Researcher: The target is Apoptosis-associated speck containing a CARD, from Pelobates.

Target sequence: MCFTVRDVLVRNLEELGERNFKKFRNKLNEFPVIEPYRSIPKARLEKADEDDVADLILAAYSNPYGVTVTLEVLRQIDQNRIAEKLEQDLETASNYKKPSNGHKLAGMMGTQRADTGAEHFVDRHRAELISRMGLVDPILDDLLSRKLLTDEHYSIVRSKATSQDKMRELYGFSRSWGVGDKDTFYQILRKHNEPLIVDLERSGSC

Starting minibinder: SDDDSDADDGTTPEERMAKLRRYLRVAKLFLAMFQRMLAADPGDEELAEYVRDDKRHIRLLKRYMRRVARKIRAAAAQ

A model of the two together, with the target as the first chain:
């Protein structure tokens, strides 16, 4: 999993700023959680930073209730804009079906072009992409449509039993791809699993 | 022991039920999402744990909703 609910919580809690984060911690301690959940003790929250608070919430309440409590507390401290952003971030991170097609070429691709003579992004992260890419069939459909796979190659890759085997076989066929083809592959990967691609870019050089 | 500590928290049983329905909706959304992601990558232990936690949470919510529903029915039978 390249992104986590934890990371989304931390990012949004950091956006509160110190004053509102203090309000958040106080309200969280007072929040009437449903049984059998227990309120997080004040002693645990007093010196907790945003990372600590996200960990405490998810440990105490699990992902769905932890997110619910966070949203309700944000509303109660009049931080409705951040609550709305948190909902949006979760929806965006969870959906392969949301093509954010407005500007993905302008900001995301240009900095990692293979013109540097180094390995292309898709080759540099081959192991991670093989192990972490889910939902490979829609990627194969796009590759076929863009003519990066022949009908025969598509059928072979599609026939593999696991997403990992599909990706391995796909990389076998990718040996014939030029830089432009690999750019197209990158765009398709990003379209279908933006959170993974963003995570790999963040863990890379820039 | 469950809602017997239901000292007045300022909400009616009907308001508590409405809140629980919102909570259940979020939990079901996460369950569907994680189940879809796990089906695409069945060996991902972190996703499997999320699904188990989510199912546990849904069971707890439904139990609590049933208790609140009983209070609503009992009040209506008065």
């Amino acid at each position: 999993m390249c992104f986590t609910v934890r990371d989304v919580l931390v990012r949004n809690l950091e956006e509160l700023g110190e004053r509102n984060f203090k309000k958040f911690r106080n309200k969280l301690n007072e929040f009437p959680v449903i049984e059998p959940y227990r309120s997080i003790p004040k002693a645990r929250l007093e010196k907790a930073d945003e990372d600590d608070v996200a960990d405490l919430i998810l440990a105490a309440y699990s992902n769905p209730y932890g997110v619910t409590v966070t949203l309700e507390v944000l509303r109660q401290i009049d931080q409705n804009r951040i609550a709305e952003k948190l909902e949006q971030d979760l929806e965006t991170a969870s959906n392969y079906k949301k093509p954010s097609n407005g500007h993905k070429l302008a900001g995301m691709m240009g900095t990692q072009r293979a013109d540097t003579g180094a390995e292309h992004f898709v080759d540099r992260h081959r192991a991670e992409l093989i192990s972490r890419m889910g939902l490979v069939d829609p990627i194969l459909d796009d590759l076929l449509s863009r003519k990066l796979l022949t009908d025969e190659h598509y059928s072979i890759v599609r026939s593999k039993a696991t997403s990992q085997d599909k990706m391995r076989e796909l990389y076998g066929f990718s040996r014939s791809w030029g830089v432009g083809d690999k750019d197209t592959f990158y765009q398709i990967l990003r379209k279908h699993n933006e959170p993974l691609i963003v995570d790999l870019e963040r863990s890379g050089s820039c | 022991s469950d809602d017997d500590s239901d000292a007045d928290d300022g909400t009616t049983p009907e308001e508590r039920m409405a809140k629980l329905r919102r909570y259940l909706r979020v939990a079901k959304l996460f369950l569907a999402m994680f189940q879809r992601m796990l089906a695409a990558d069945p060996g991902d232990e972190e996703l499997a744990e999320y699904v188990r936690d989510d199912k546990r949470h849904i069971r707890l919510l439904k139990r609590y909703m049933r208790r609140v529903a009983r209070k609503i029915r009992a009040a209506a039978a008065q």

Modeller: All structures and outcomes here are computed predictions, not measurements.

Researcher: With the starting binder as the reference, what do D3A and Y50R do?

Modeller: Predicted binding is weaker. The edits remove a like-charge pairing with target E35, but also a ring resting on target M1. The variant has no reliable pose, so its new contacts are unknown. Edits carry forward only when a variant beats the reference.

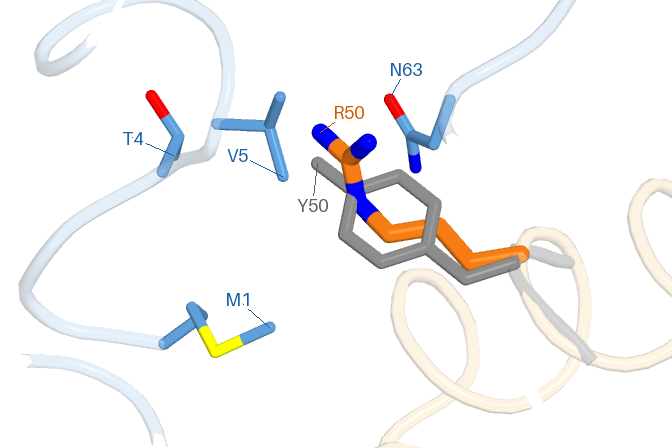
Y50R is overlaid on the reference pose, with the old side chain gray, the new one orange, and target M1, T4, V5 and N63 blue. Dashes in these pictures mark polar contacts in a single prediction; the description keeps to bonds found in a majority of the models.

Researcher: What about V26L, H57M and L61A?

Modeller: That variant is a poorer predicted binder. In the reference, binder H57 hydrogen-bonds to target Y37 and lies against target P64 and Y65, while binder L61 meets target I34. Losing a ring and shortening the leucine may loosen the second helix's fit.

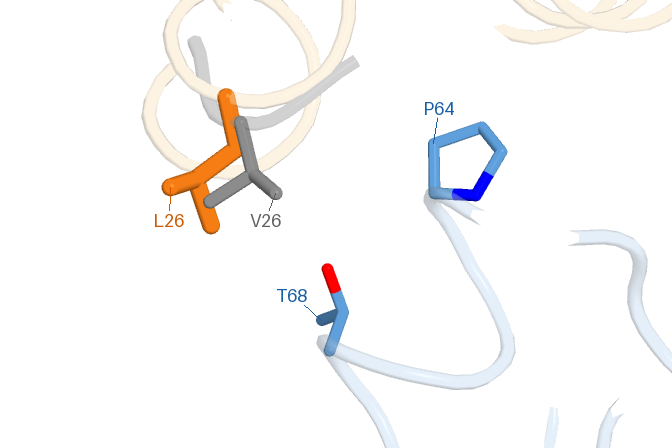
V26L is overlaid near target P64 and T68.

Researcher: And R22K with V26S?

Modeller: Predicted affinity is lower. Binder R22 forms a salt bridge with target E72, and binder V26 grazes target P64 and T68. Lysine keeps the charge with less reach, while serine makes a nonpolar position polar; either could matter.

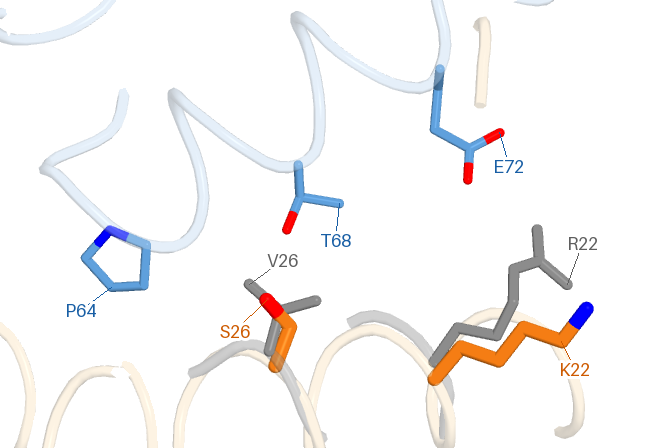
V26S and R22K are overlaid beside target P64, T68 and E72.

Researcher: Suppose R22K comes with Y23F and L47M?

Modeller: The combination is expected to hurt. Binder Y23 lies against target Y65, T68 and E72, and phenylalanine drops its hydroxyl. Binder L47 only brushes target M1. Both R22K variants fall behind, but neither isolates that edit.

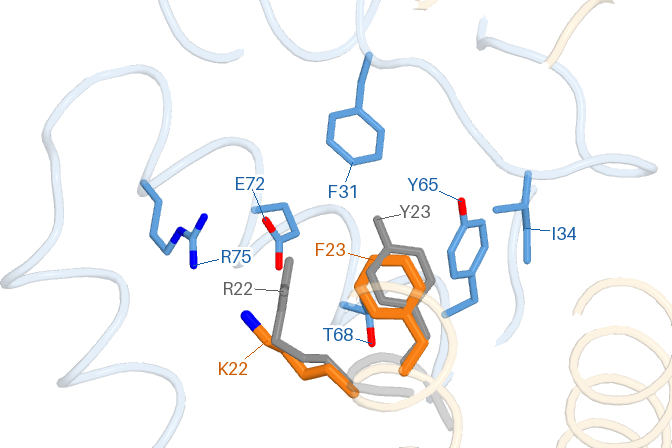
Y23F and R22K are overlaid near target Y65, T68, E72 and R75.

Researcher: How do R36S and D53T fare?

Modeller: They are computed to be unfavorable together. Binder R36 hardly reaches target S94 and N95, and binder D53 just skims target S62. Such faint contacts don't explain the result.

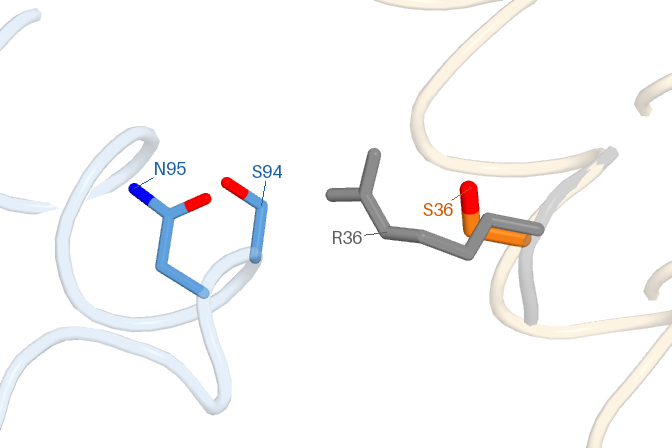
R36S is overlaid beside target S94 and N95.

Researcher: What happens with F30N and D54S?

Modeller: Predicted binding weakens. Binder F30 covers a nonpolar patch of target P64, V67 and L90, and binder D54 also touches that proline. A small, polar asparagine probably suits the patch less well, though the serine may contribute.

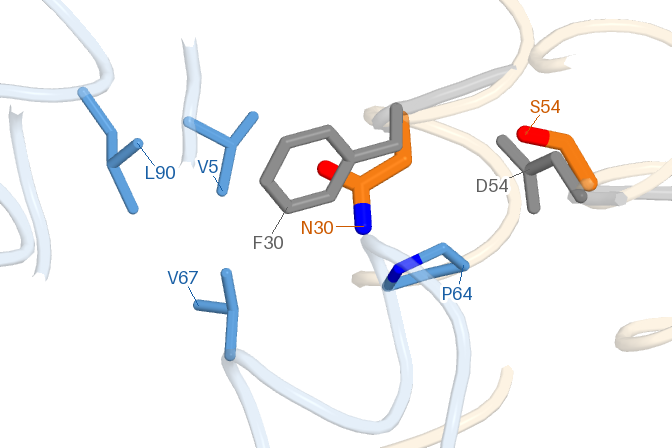
F30N and D54S are overlaid near target V5, P64, V67 and L90.

Researcher: And Y23F with F30Y?

Modeller: This pair lowers predicted affinity. Both rings remain, but one loses a hydroxyl and the other gains one. Burying a hydroxyl near target V67 and L90 could be costly, although the variant's placement is uncertain.

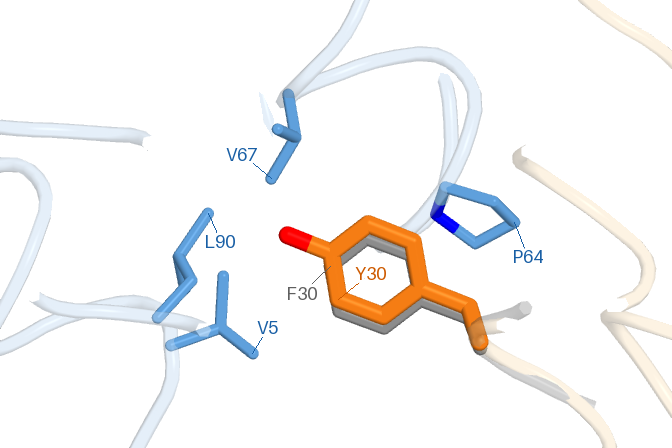
F30Y is overlaid near target V5, P64, V67 and L90.

Researcher: What do L20A, Y23K and M37E give?

Modeller: A poorer predicted binder. Binder L20 only grazes target I34, and binder M37 has no stable partner. Lysine at 23 might in principle pair with target E72, but no dependable pose shows that.

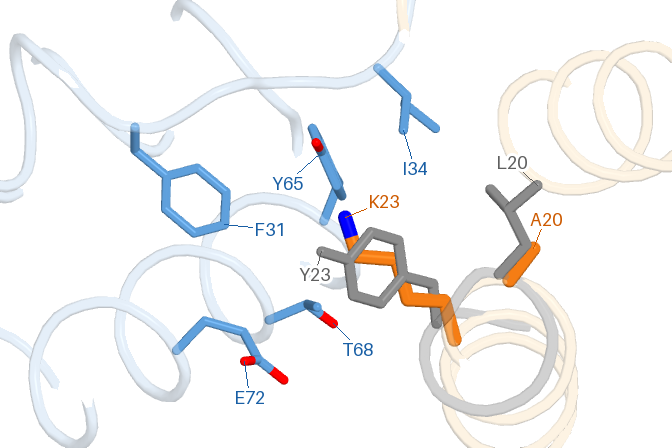
Y23K and L20A are overlaid near target I34, Y65, T68 and E72.

Researcher: How about D9P and H57F?

Modeller: Predicted binding is stronger, and this variant becomes the reference. The pose shifts, and binder F57 gives up histidine's hydrogen bond while still nestling against target Y37, P64 and Y65. A nonpolar ring plausibly suits those tyrosines and the proline better. Binder loop position 9 makes no lasting contact before or after, but its effect cannot be separated out.

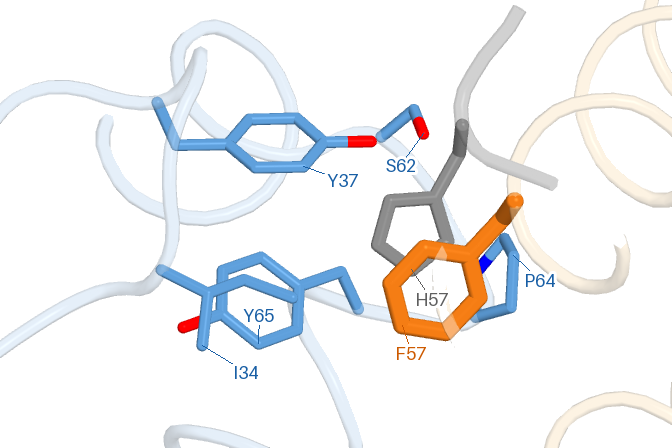
H57F is shown with target Y37, P64 and Y65.

Researcher: From that reference, what do Y23F and M33R do?

Modeller: They are expected to hurt. Binder M33 now rests against target A93 and S94, where a charged arginine may fit less comfortably. The hydroxyl at binder position 23 also goes, so the cause is unresolved.

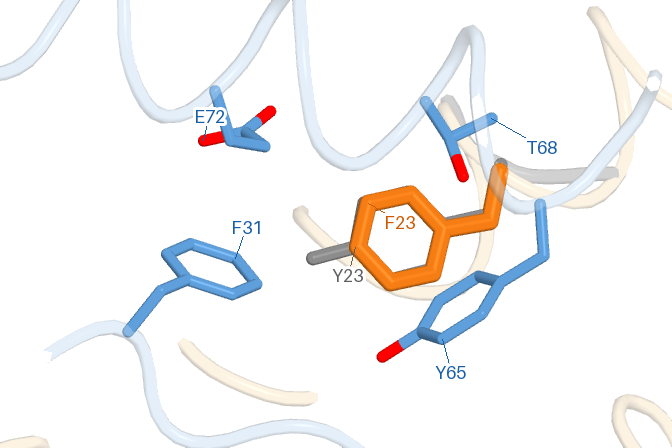
Y23F is shown with target F31, Y65, T68 and E72.

Researcher: And V26W, D54A and F57N?

Modeller: Predicted affinity is far lower. Binder V26 sits against target V67, where tryptophan may be too bulky. Alanine trims a side chain touching target P64, and asparagine removes the ring facing target Y37 and Y65. Three neighboring contacts are at risk together.

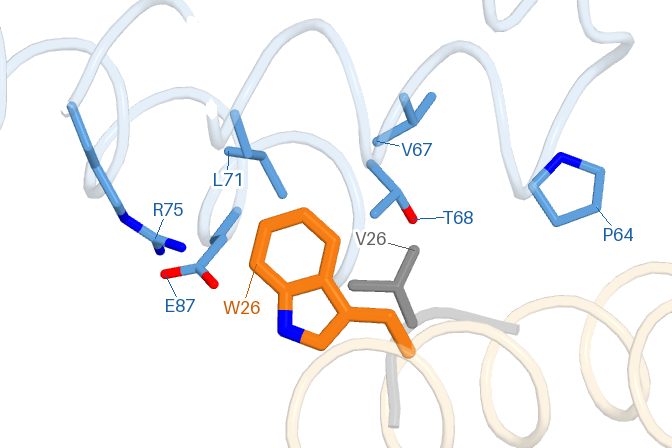
V26W is overlaid near target P64, V67, T68 and L71.

Researcher: What about V26M with M33R?

Modeller: Predicted binding is weaker. A long, flexible methionine replaces the compact valine against target V67, and arginine again replaces the methionine beside target A93 and S94. Either could disturb the first helix's fit.

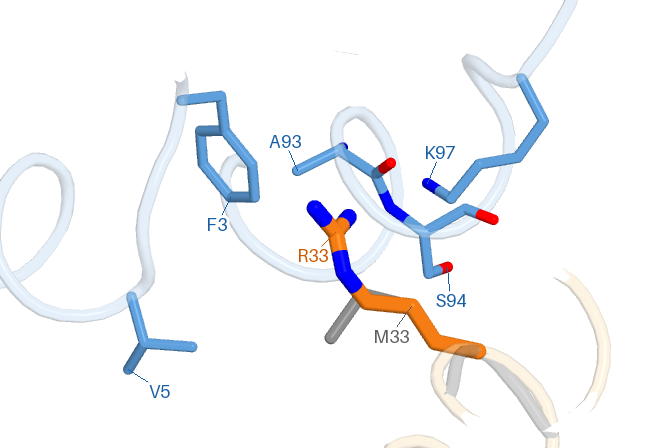
M33R is overlaid near target A93, S94 and K97.

Researcher: How do Y23S, D41I and D44W compare?

Modeller: They are computed to be strongly unfavorable. Serine removes the ring beside target Y65, T68 and E72. The two binder loop aspartates make no sustained target contact, so replacing them with hydrophobic residues might instead upset the binder's own turn.

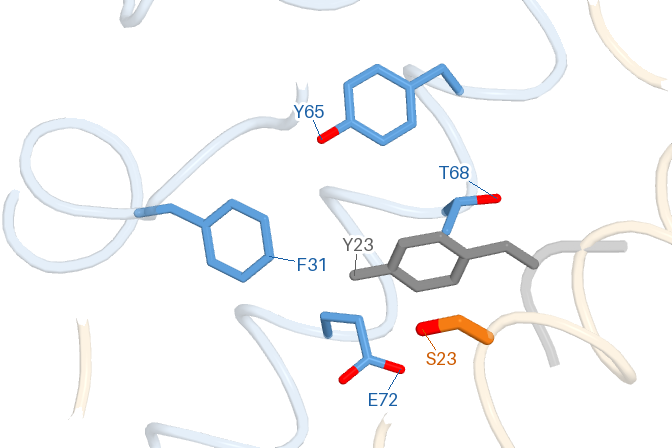
Y23S is overlaid near target Y65, T68 and E72.

Researcher: And Y23N, M37L and D41L?

Modeller: This is a much poorer predicted binder. Of these binder positions, only 23 steadily touches the target, but the loop again loses D41. With no trustworthy pose, neither change can take the blame alone.

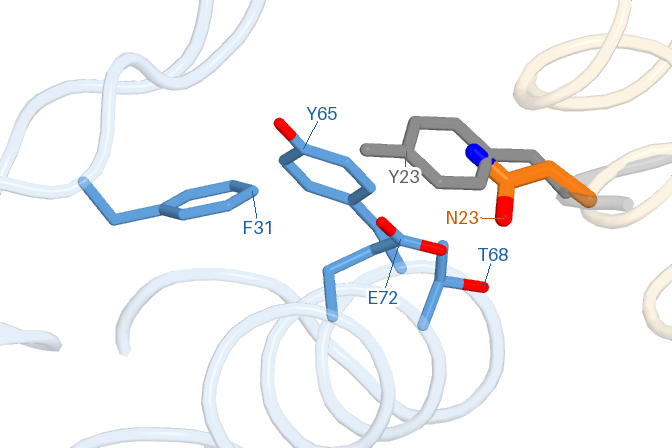
Y23N is overlaid near target Y65, T68 and E72.

Researcher: What comes of A40I, D41N and F57H?

Modeller: Predicted affinity drops. Binder positions 40 and 41 have no regular target partner, while 57 returns to histidine at the site formed by target Y37, P64 and Y65. Since binder P9 remains, this fits a preference for phenylalanine without proving it.

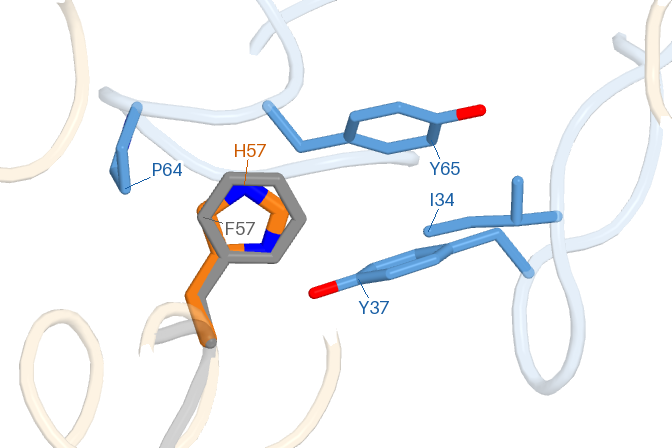
F57H is overlaid near target Y37, P64 and Y65.

Researcher: What about F30W, R36H and A40W?

Modeller: Together they weaken predicted binding. Binder F30 fits among target V5, N63, P64, V67 and L90, which tryptophan may crowd. Binder R36 now hydrogen-bonds to the backbone of target S94, possibly beyond histidine's reach.

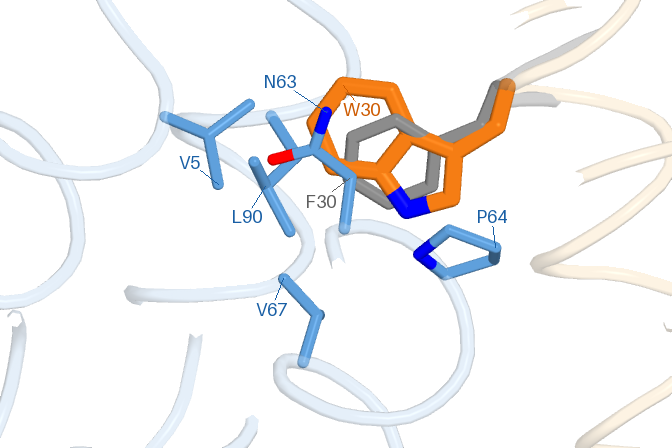
F30W is overlaid among target V5, N63, P64, V67 and L90.

Researcher: And Y23A, A27G and F34D?

Modeller: Predicted binding is far stronger, making this the reference. Binder A23 keeps only target T68 from tyrosine's partners, position 27 still just brushes target P64, and binder D34 loses phenylalanine's contact with target N63. As the pose shifts, binder V26 gains target P64, while binder F30 leaves target L90 and binder D54 leaves target P64. Smaller side chains may let the first helix settle differently, but the contacts alone don't explain so large a gain, and no edit is isolated.

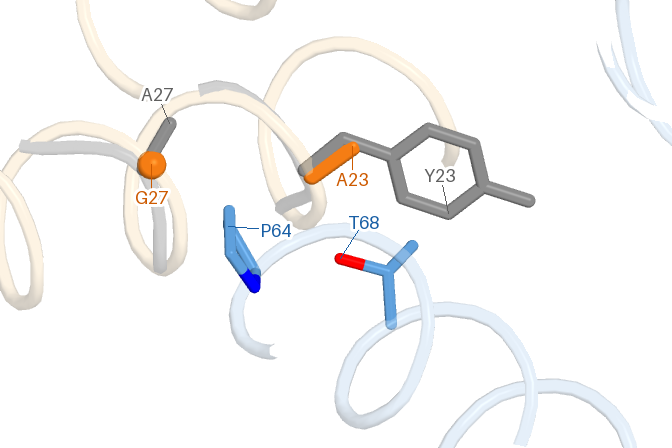
Y23A and A27G are shown near target P64 and T68, with the old binder laid onto the new pose.

Researcher: Which design is best overall?

Modeller: The one carrying D9P, Y23A, A27G, F34D and H57F. It is a far better predicted binder than the start, with a confidently modelled interface.

Its sequence: SDDDSDADPGTTPEERMAKLRRALRVGKLFLAMDQRMLAADPGDEELAEYVRDDKRFIRLLKRYMRRVARKIRAAAAQ

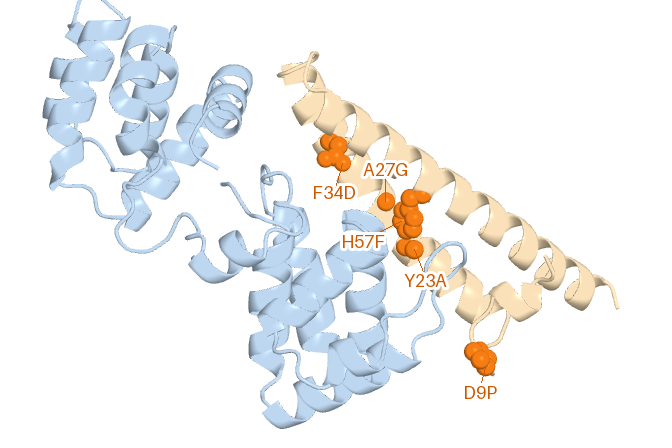
The final complex shows the target in pale blue and the binder in pale orange, with side chains that differ from the start as orange spheres.

Researcher: What does this target want from a binder?

Modeller: The predictions favor nonpolar coverage around target P64: a compact binder V26 against target P64 and V67, binder F30 against those two plus target V5 and N63, and binder F57 against target P64 and Y65. Further out, binder L29 covers target L90, and binder L60 and Y64 meet target I34.

Polar links complete the modelled interface. Binder R22 forms a salt bridge with target E72, while binder R36 and Y64 hydrogen-bond to the backbones of target S94 and E35, respectively.

The predictions also favor binder A23, G27 and D34 as a set, so position 23 needs no ring, although variants with phenylalanine, lysine, serine or asparagine there fall behind. They disfavor variants with larger or polar residues at binder position 26, replacements for F30, polar residues in place of F57, arginine at 33, or loss of R22, R36 or D41. Each of those cautions rests on combined edits.